Mutating a minibinder against a DNA primase/polymerase-like protein

The target is a bifunctional DNA primase/polymerase-like protein from Micromonosporaceae, possibly a single domain of it: MQWTSRQPFVPPSILDRALLRRAALRYAAHGWAVTPGAYLTGDRFDCGRPDCAITGCHPALDSWAATAGDDPARIAAWWRRRPYTVLLTTGDAFDVLEVPAALGARGPGAGPVAVTADGRWMFLVRPGSPLRPELEHRLDVVRHGAGSWIPAPPTRLPEGPVRWEVSPGRVQWRLPDSGEVQERLATALGSSRPAGPVLVPRQLSRRAA

The starting design is a 68-residue minibinder: MDENEDLSDEEIFDYLLMILYAASDKGGGKEAIEEAIRQIKKLLRKNPSKSMRKFLEEAIKELEKMKR

Here is the predicted structure of the unmutated complex.
């Protein structure tokens, strides 16, 4: 109970927008498709659409699936005025394997790995491979493919920033084989006990809606 | 960080993010912000492009406002 009252550092709005825009342009320069997401104001996300019922991180544009891309002029325009979250669409340049922290901490560092502050580990891998049965049966493991997206650093969520555990530059933007990463994660399952009931991954609860 | 090597703009941006995350991890108080500013000034000595130099200088300016 000796808790230090610490608050997450929140950069000034101008710096935050500039960091997000520069990151979005960097991802686009390497062929990763980008779309702006609802931006965080306090603890709430705002997409600018009237009557939007979605309260968590989500794409800001109705047309995001059609307009997500890597055009630098369009990306610069999106971040001109608002600190939109940086979302990367999945299924084309890469898929993402999203896993709980206990599993992710034992996963390979062969490709880019991002982590949310609440412990979701996101492994970027070559696209197209379905989940192995060992992983597919878990409620806390999600494969993001076509029609999906992830928040990317330096996007800030209510629990804190999304961070690169292994930055893309550190691995020269190479993407490992999905099957090899999944084999390593499945091996890590054998060394850990399944916890009790798992929560539905927050990032995907709104994709199908 | 090797004091004798220039860094690419991508490497400088990665270090900038790490500096800001470290300040956040320390709670973002005046001392943490002062350390972040000191570390960003070290990045200015790594021969950034004109665009990156302007970016780093603006970041310092905004962090200085937060100290007040």
């Amino acid at each position: 109970m000796q808790w230090t009252s610490r608050q997450p550092f929140v950069p000034p709005s101008i710096l935050d927008r500039a960091l997000l825009r520069r990151a979005a342009l960097r991802y686009a320069a390497h062929g990763w498709a980008v779309t702006p997401g609802a931006y965080l104001t306090g603890d709430r996300f705002d997409c600018g659409r009237p009557d939007c019922a979605i309260t968590g991180c989500h794409p800001a544009l109705d047309s995001w699936a059609a307009t997500a891309g890597d055009d630098p002029a369009r990306i610069a325009a999106w971040w001109r005025r608002r600190p939109y979250t940086v979302l990367l669409t999945t299924g084309d340049a890469f898929d993402v394997l999203e896993v709980p922290a206990a599993l992710g901490a034992r996963g390979p560092g062969a490709g880019p790995v991002a982590v949310t502050a609440d412990g979701r580990w996101m492994f970027l891998v070559r696209p197209g491979s379905p989940l192995r049965p060992e992983l597919e049966h878990r409620l806390d493991v999600v494969r993001h493919g076509a029609g999906s997206w992830i928040p990317a650093p330096p996007t800030r969520l209510p629990e804190g920033p999304v961070r690169w555990e292994v930055s893309p530059g550190r691995v020269q933007w190479r993407l490992p084989d999905s099957g090899e990463v999944q084999e390593r994660l499945a091996t890590a399952l054998g060394s850990s006990r399944p916890a009790g009931p798992v929560l539905v991954p927050r990032q995907l609860s709104r994709r199908a809606a | 960080m090797d004091e004798n090597e220039d860094l690419s703009d991508e490497e400088i941006f990665d270090y900038l993010l790490m500096i800001l995350y470290a300040a956040s991890d320390k709670g973002g108080g005046k001392e943490a912000i002062e350390e972040a500013i000191r570390q960003i000034k070290k990045l200015l000595r790594k021969n950034p492009s004109k665009s990156m130099r302007k970016f780093l200088e603006e970041a310092i300016k905004e962090l200085e406002k937060m100290k007040r």

The target site has a nonpolar stretch that includes Phe9, Leu15, Leu19 and several prolines, along with the charged side chains of Arg22, Arg26 and Arg163. The binder meets it with its first and third helices. All structures here are predicted, and every binding outcome is computed from them rather than measured. Each mutation is made in the binder and judged against the parent, meaning the best design so far.

What does L20K do in the first helix?

Result: Computed binding goes down sharply. The binder's Leu20 rests against target Phe9 and Leu19. Lysine keeps the Leu19 contact and forms a salt bridge with target Asp16, but leaves Phe9, while binder Ser24 loses its hydrogen bond to that residue's backbone. The new charge pair apparently cannot make up for removing a nonpolar side chain.

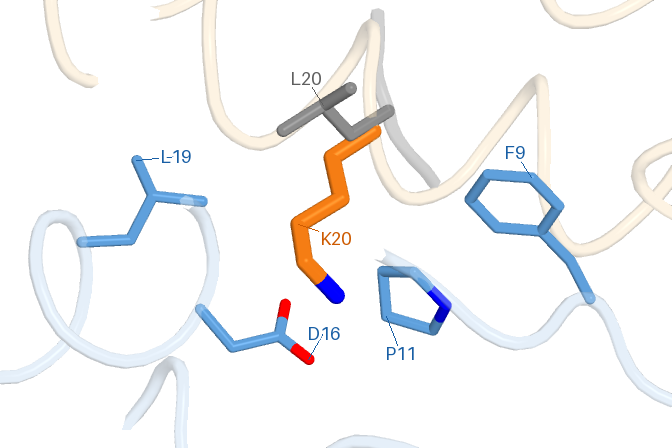
L20K is shown with target Phe9, Asp16 and Leu19, with the old side chain gray, the new one orange and target residues blue. Only one of the repeated predictions is pictured each time, with dashes for its possible hydrogen bonds; the discussion ignores those that don't recur across predictions.

How does S24W fare, one turn further along?

Result: The mutant is predicted to bind better and becomes the parent. Tryptophan gives up serine's hydrogen bond to the backbone of target Phe9, but lies against both Phe9 and target Pro161. Its broad ring probably suits these nonpolar neighbors better than a small hydroxyl does.

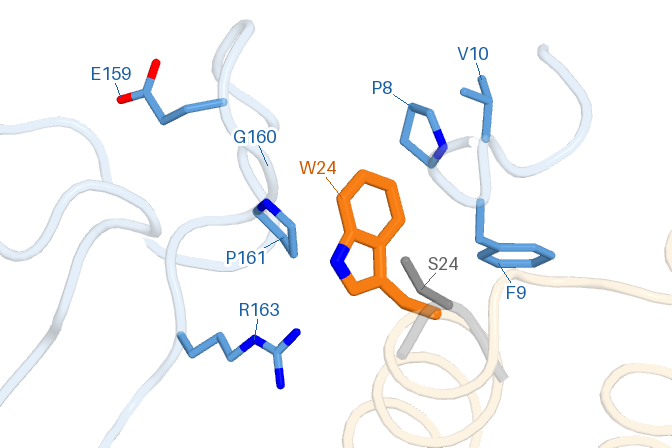
S24W is shown with target Phe9, Pro161 and Arg163.

With Trp24 in the binder, what does L20K do now?

Result: It again underperforms badly in silico. Leucine and lysine both touch target Leu19, and lysine again pairs with target Asp16. This parent's Leu20 has no steady contact with target Phe9 to lose, which suggests that the cost lies in placing a charge at a hydrophobic position.

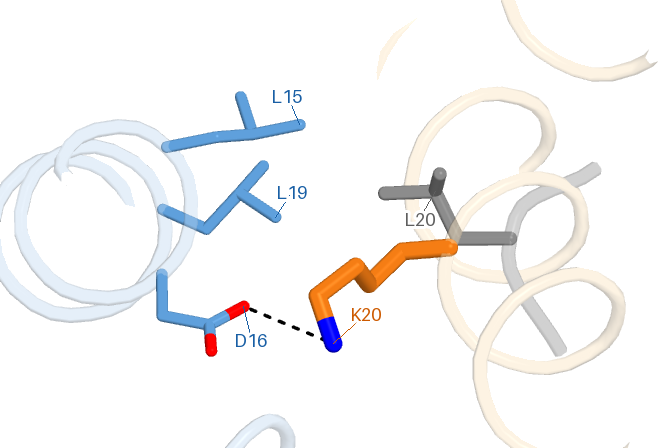
L20K is shown with target Leu15, Asp16 and Leu19.

What happens when F13M replaces a ring in the first helix with a flexible chain?

Result: The mutant comes out far behind in the prediction. Binder Phe13 covers target Leu19, Arg22 and Ala23, whereas methionine misses Ala23. Both side chains are nonpolar, so shape seems to matter here.

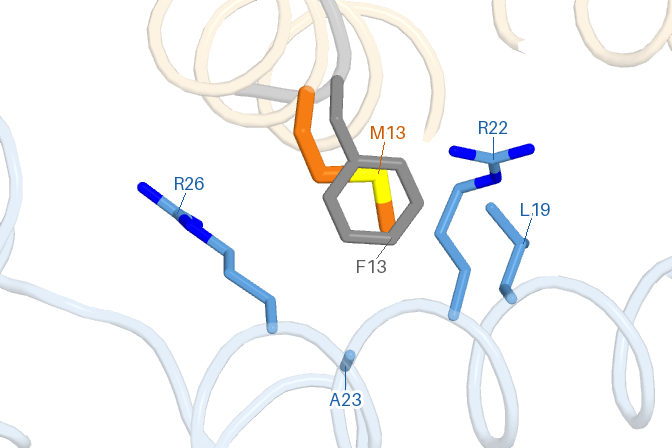
F13M is shown with target Leu19, Arg22, Ala23 and Arg26.

What about G28M, in the loop after the first helix?

Result: It is predicted to bind worse. Gly28 only grazes target Phe9, and methionine finds no lasting partner. The binder shifts, its Trp24 reaching target Arg156 as its Met66 leaves target Pro12. The loop may depend on glycine's backbone freedom.

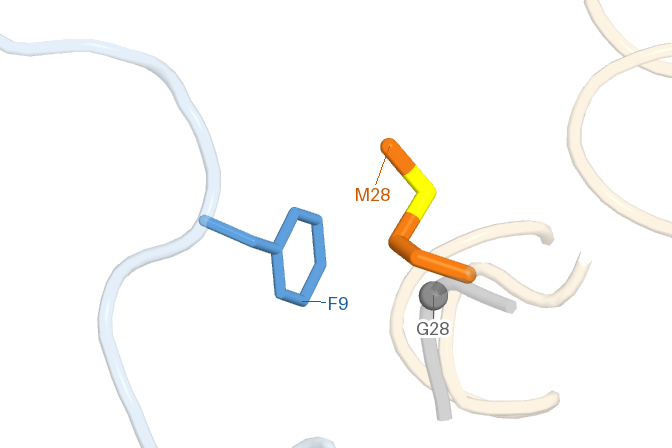
G28M is shown with target Phe9.

How does K30R, in the second helix, compare?

Result: Computed binding is essentially unchanged, and the parent keeps Lys30. Neither side chain holds a contact with the target, and both carry a positive charge.

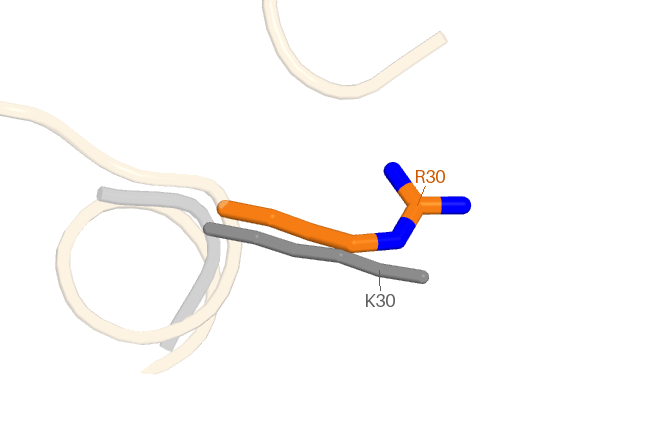
K30R is shown with no target residue close enough to draw.

What does Y21L do, back in the first helix?

Result: The mutant is much less likely to bind, by the model. Binder Tyr21 lies against target Pro161 and Arg163 and, in the starting design, hydrogen-bonds to the backbone of target Val162. Leucine has neither the ring nor the hydroxyl, a plausible cause, though the mutant cannot be placed reliably enough to read its contacts.

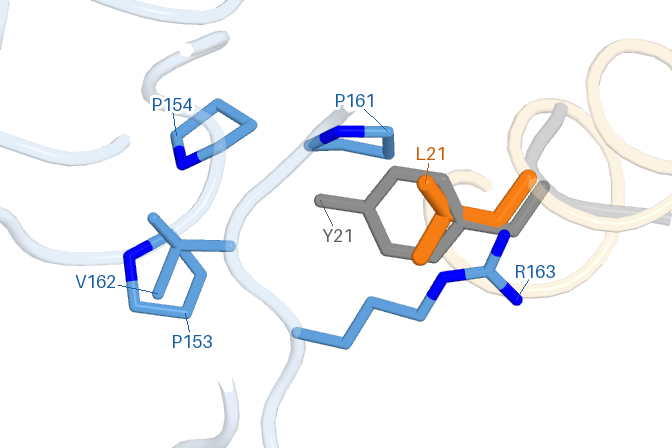
Y21L is laid onto the parent's pose, with target Pro154, Pro161, Val162 and Arg163.

What follows from W24N, which puts a small amide at position 24?

Result: Computed binding goes down. Asparagine behaves like the original serine, touching target Phe9 and hydrogen-bonding to its backbone, but it lacks tryptophan's contact with target Pro161. Broad packing again appears to be worth more than that bond.

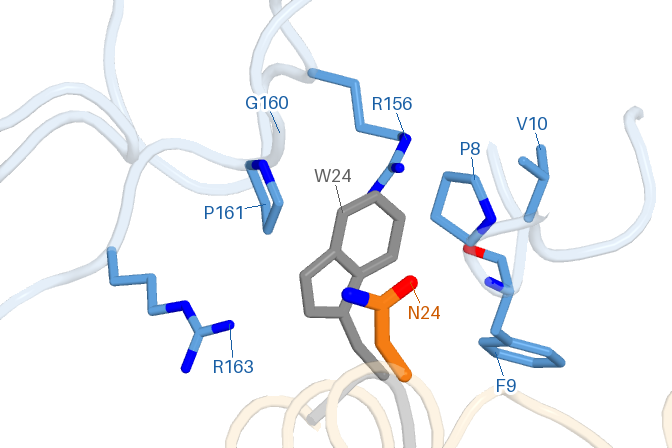
W24N is shown with target Phe9, Arg156 and Pro161.

In the third helix, how does F55V fare?

Result: It is predicted to bind far worse. Binder Phe55 spans target Ala18, Leu19 and Arg22, while valine reaches only Arg22. Binder Leu20 also loses touch with Leu19, so the shorter side chain likely leaves this nonpolar patch poorly covered.

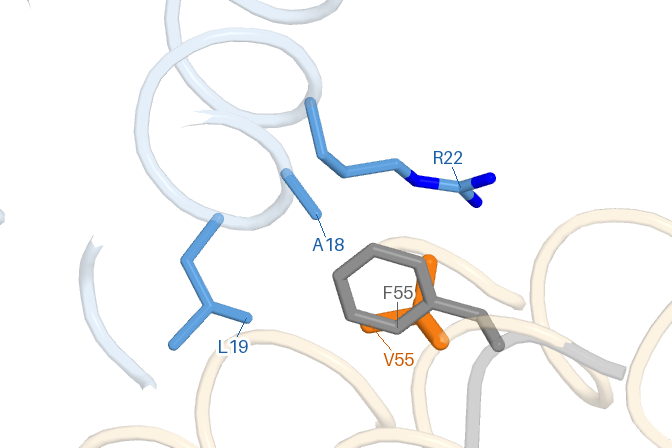
F55V is shown with target Ala18, Leu19 and Arg22.

What if W24V makes position 24 compact and nonpolar?

Result: The mutant underperforms in silico. Valine keeps neither of tryptophan's contacts with target Phe9 and Pro161, and binder Glu62 comes away from target Ile14. Taken with serine and asparagine, this suggests that the position rewards size and reach.

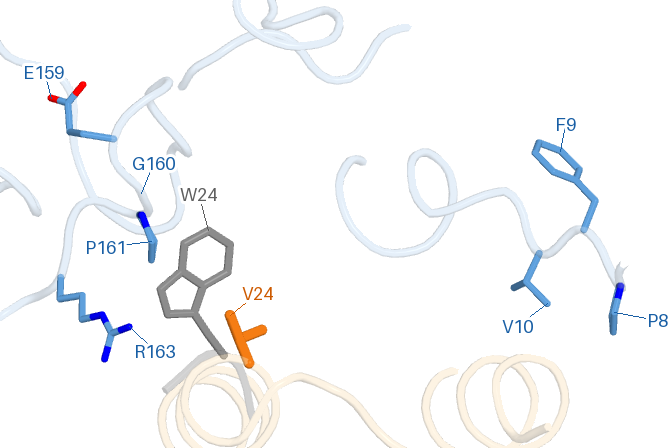
W24V is shown with target Phe9, Pro161 and Arg163.

How does valine do at position 13, in F13V?

Result: Computed binding drops steeply. In place of the ring's contacts with target Leu19, Arg22 and Ala23, valine merely brushes Arg22. Binder Leu20 and Met52 lose their packing, and binder Glu10 loses its hydrogen bond to target His30 while gaining contact with target Arg26. The ring may help seat its neighbors.

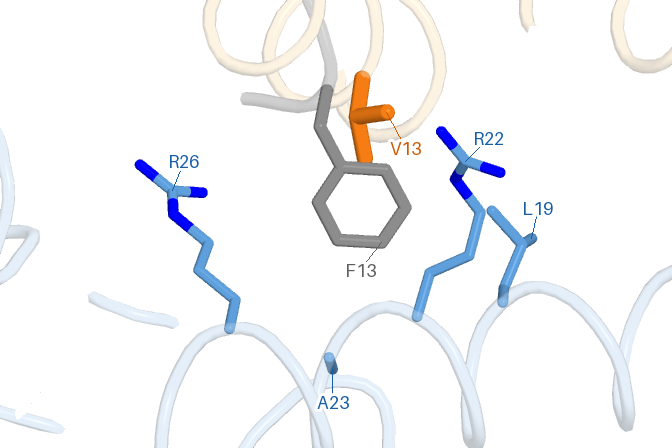
F13V is shown with target Leu19, Arg22, Ala23 and Arg26.

What happens when F55Y adds a hydroxyl to the ring?

Result: The mutant falls far behind in the prediction. It has no trustworthy placement, so its contacts cannot explain the loss. One possibility is that the hydroxyl fits poorly where phenylalanine meets target Ala18, Leu19 and Arg22.

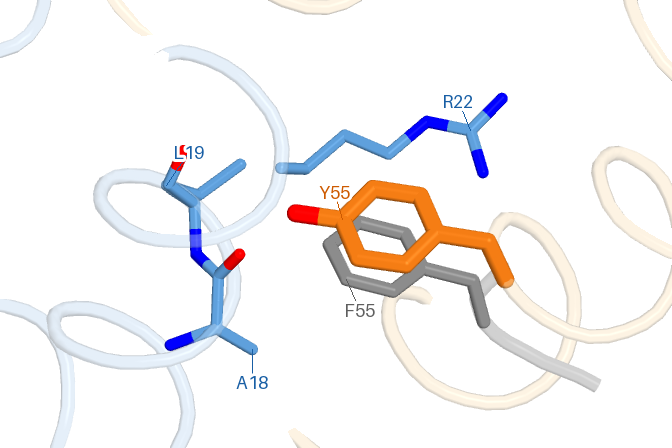
F55Y is shown with target Ala18, Leu19 and Arg22.

And F55A, which leaves a methyl group there?

Result: By the model, binding is much less likely. The binder's position is again uncertain, but alanine is presumably too short to span target Ala18, Leu19 and Arg22. With valine and tyrosine also behind, the spot seems closely matched to phenylalanine.

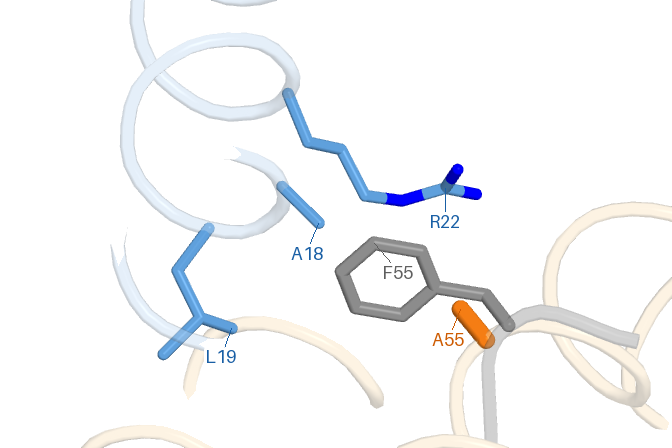
F55A is shown with target Ala18, Leu19 and Arg22.

What does D14I do in the first helix?

Result: It underperforms by a wide margin in silico. Binder Asp14 forms a salt bridge with target Arg26, which isoleucine cannot do. The lost charge is the likely cause, although the prediction gives no dependable arrangement for this complex.

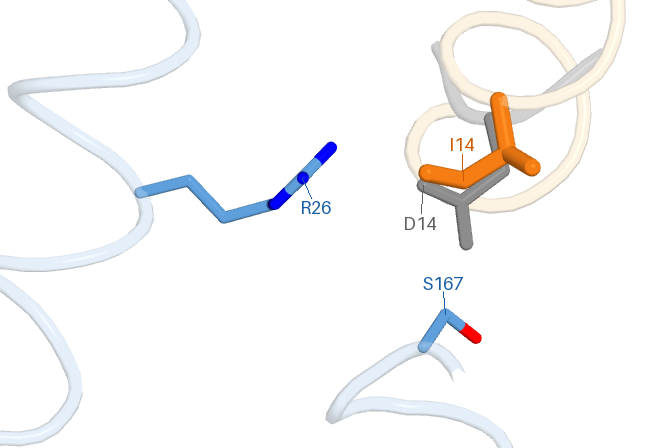
D14I is shown with target Arg26 and Ser167.

What does A59V do in the third helix?

Result: It comes out ahead in the prediction, and Val59 joins Trp24 in the parent. Alanine scarcely reaches target Leu15, whereas valine sits against it, probably filling spare room. The binder also shifts: its Trp24 meets Leu15, its Ser51 hydrogen-bonds to target Arg22, and its Phe13 trades target Leu19 for Arg26. Some of the gain may come from this resettling.

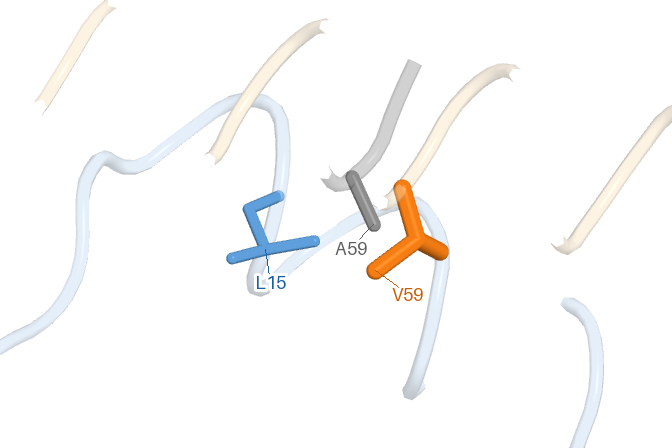
A59V is shown with target Leu15.

How does F13Y fare in this parent?

Result: The mutant is predicted to bind much worse. Binder Phe13 now touches target Arg22, Ala23 and Arg26. Tyrosine adds a hydrogen bond to the backbone of target Leu19 but leaves Arg26, which also loses its salt bridge to binder Glu10. As with methionine and valine, departing from phenylalanine's shape seems to spoil the fit.

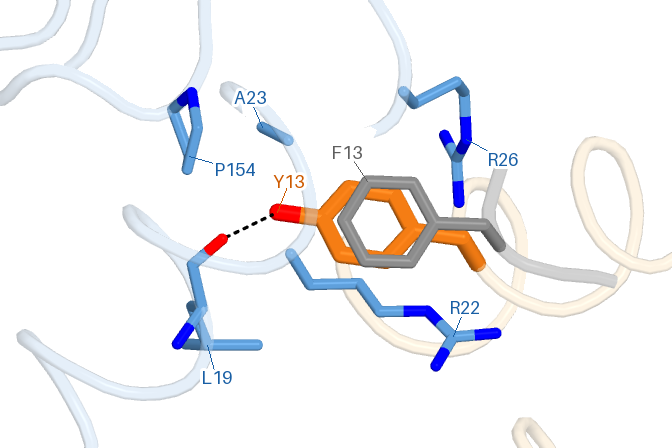
F13Y is shown with target Leu19, Arg22, Ala23 and Arg26.

What is the effect of Y21K?

Result: Computed binding falls a long way. In this parent, Tyr21 contacts target Pro154, Pro161 and Arg163, and the mutant's own contacts are too uncertain to read. Like leucine, lysine lacks a flat ring to lay against these residues, and its charge may also repel Arg163.

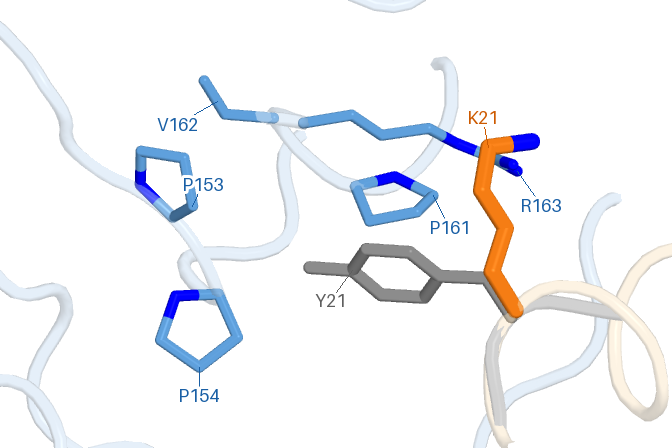
Y21K is laid onto the parent's pose, with target Pro154, Pro161 and Arg163.

What happens when E10D shortens an acidic side chain in the first helix?

Result: The mutant outperforms the parent in silico and is kept. Like glutamate, aspartate touches target Arg26 and Trp173 and forms a salt bridge with Arg26. It gives up a hydrogen bond to target His30 but makes one to Trp173, along with a backbone hydrogen bond to Arg26. The shorter chain appears to fit more snugly while preserving the charge pair.

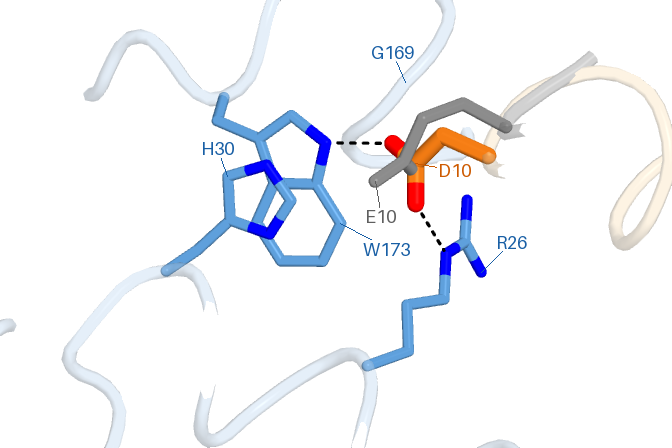
E10D is shown with target Arg26, His30 and Trp173.

The best design overall is E10D/S24W/A59V, which has a confidently modelled interface and is predicted to bind far better than the start: MDENEDLSDDEIFDYLLMILYAAWDKGGGKEAIEEAIRQIKKLLRKNPSKSMRKFLEEVIKELEKMKR

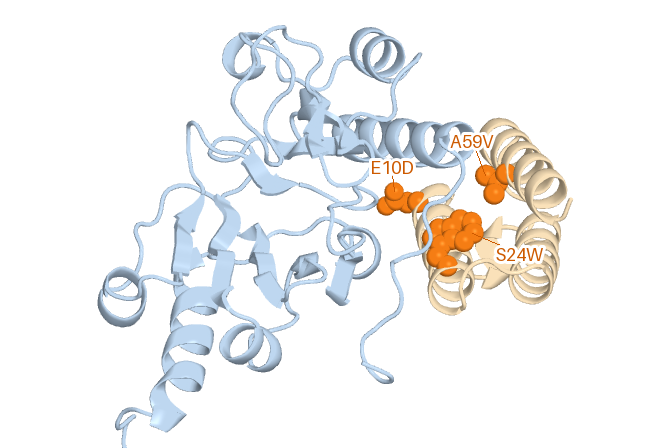
The final complex is shown with the target pale blue, the binder pale orange and the side chains changed by E10D/S24W/A59V as orange spheres.

Against this target, the predictions favor a binder face built on aromatic rings. Phenylalanine is preferred at position 13, against target Arg22, Ala23 and Arg26, and at position 55, against target Ala18, Leu19 and Arg22. Tyrosine at 21 suits target Pro161 and Arg163, and a large tryptophan at 24 suits the patch around target Phe9. Leucine at 20 and valine at 59 add nonpolar cover for target Leu19 and Leu15.

The predictions also favor short acidic side chains at binder positions 10 and 14, facing target Arg26. Binder Asp25 pairs similarly with target Arg163, though no mutant tests it. They argue against shrinking the aromatic residues, adding a hydroxyl at 13 or 55, placing lysine at 20 or 21, removing the charge at 14, or putting a bulky residue in place of the loop's Gly28. In these models, a new hydrogen bond or salt bridge does not repay the loss of a well-fitted nonpolar side chain.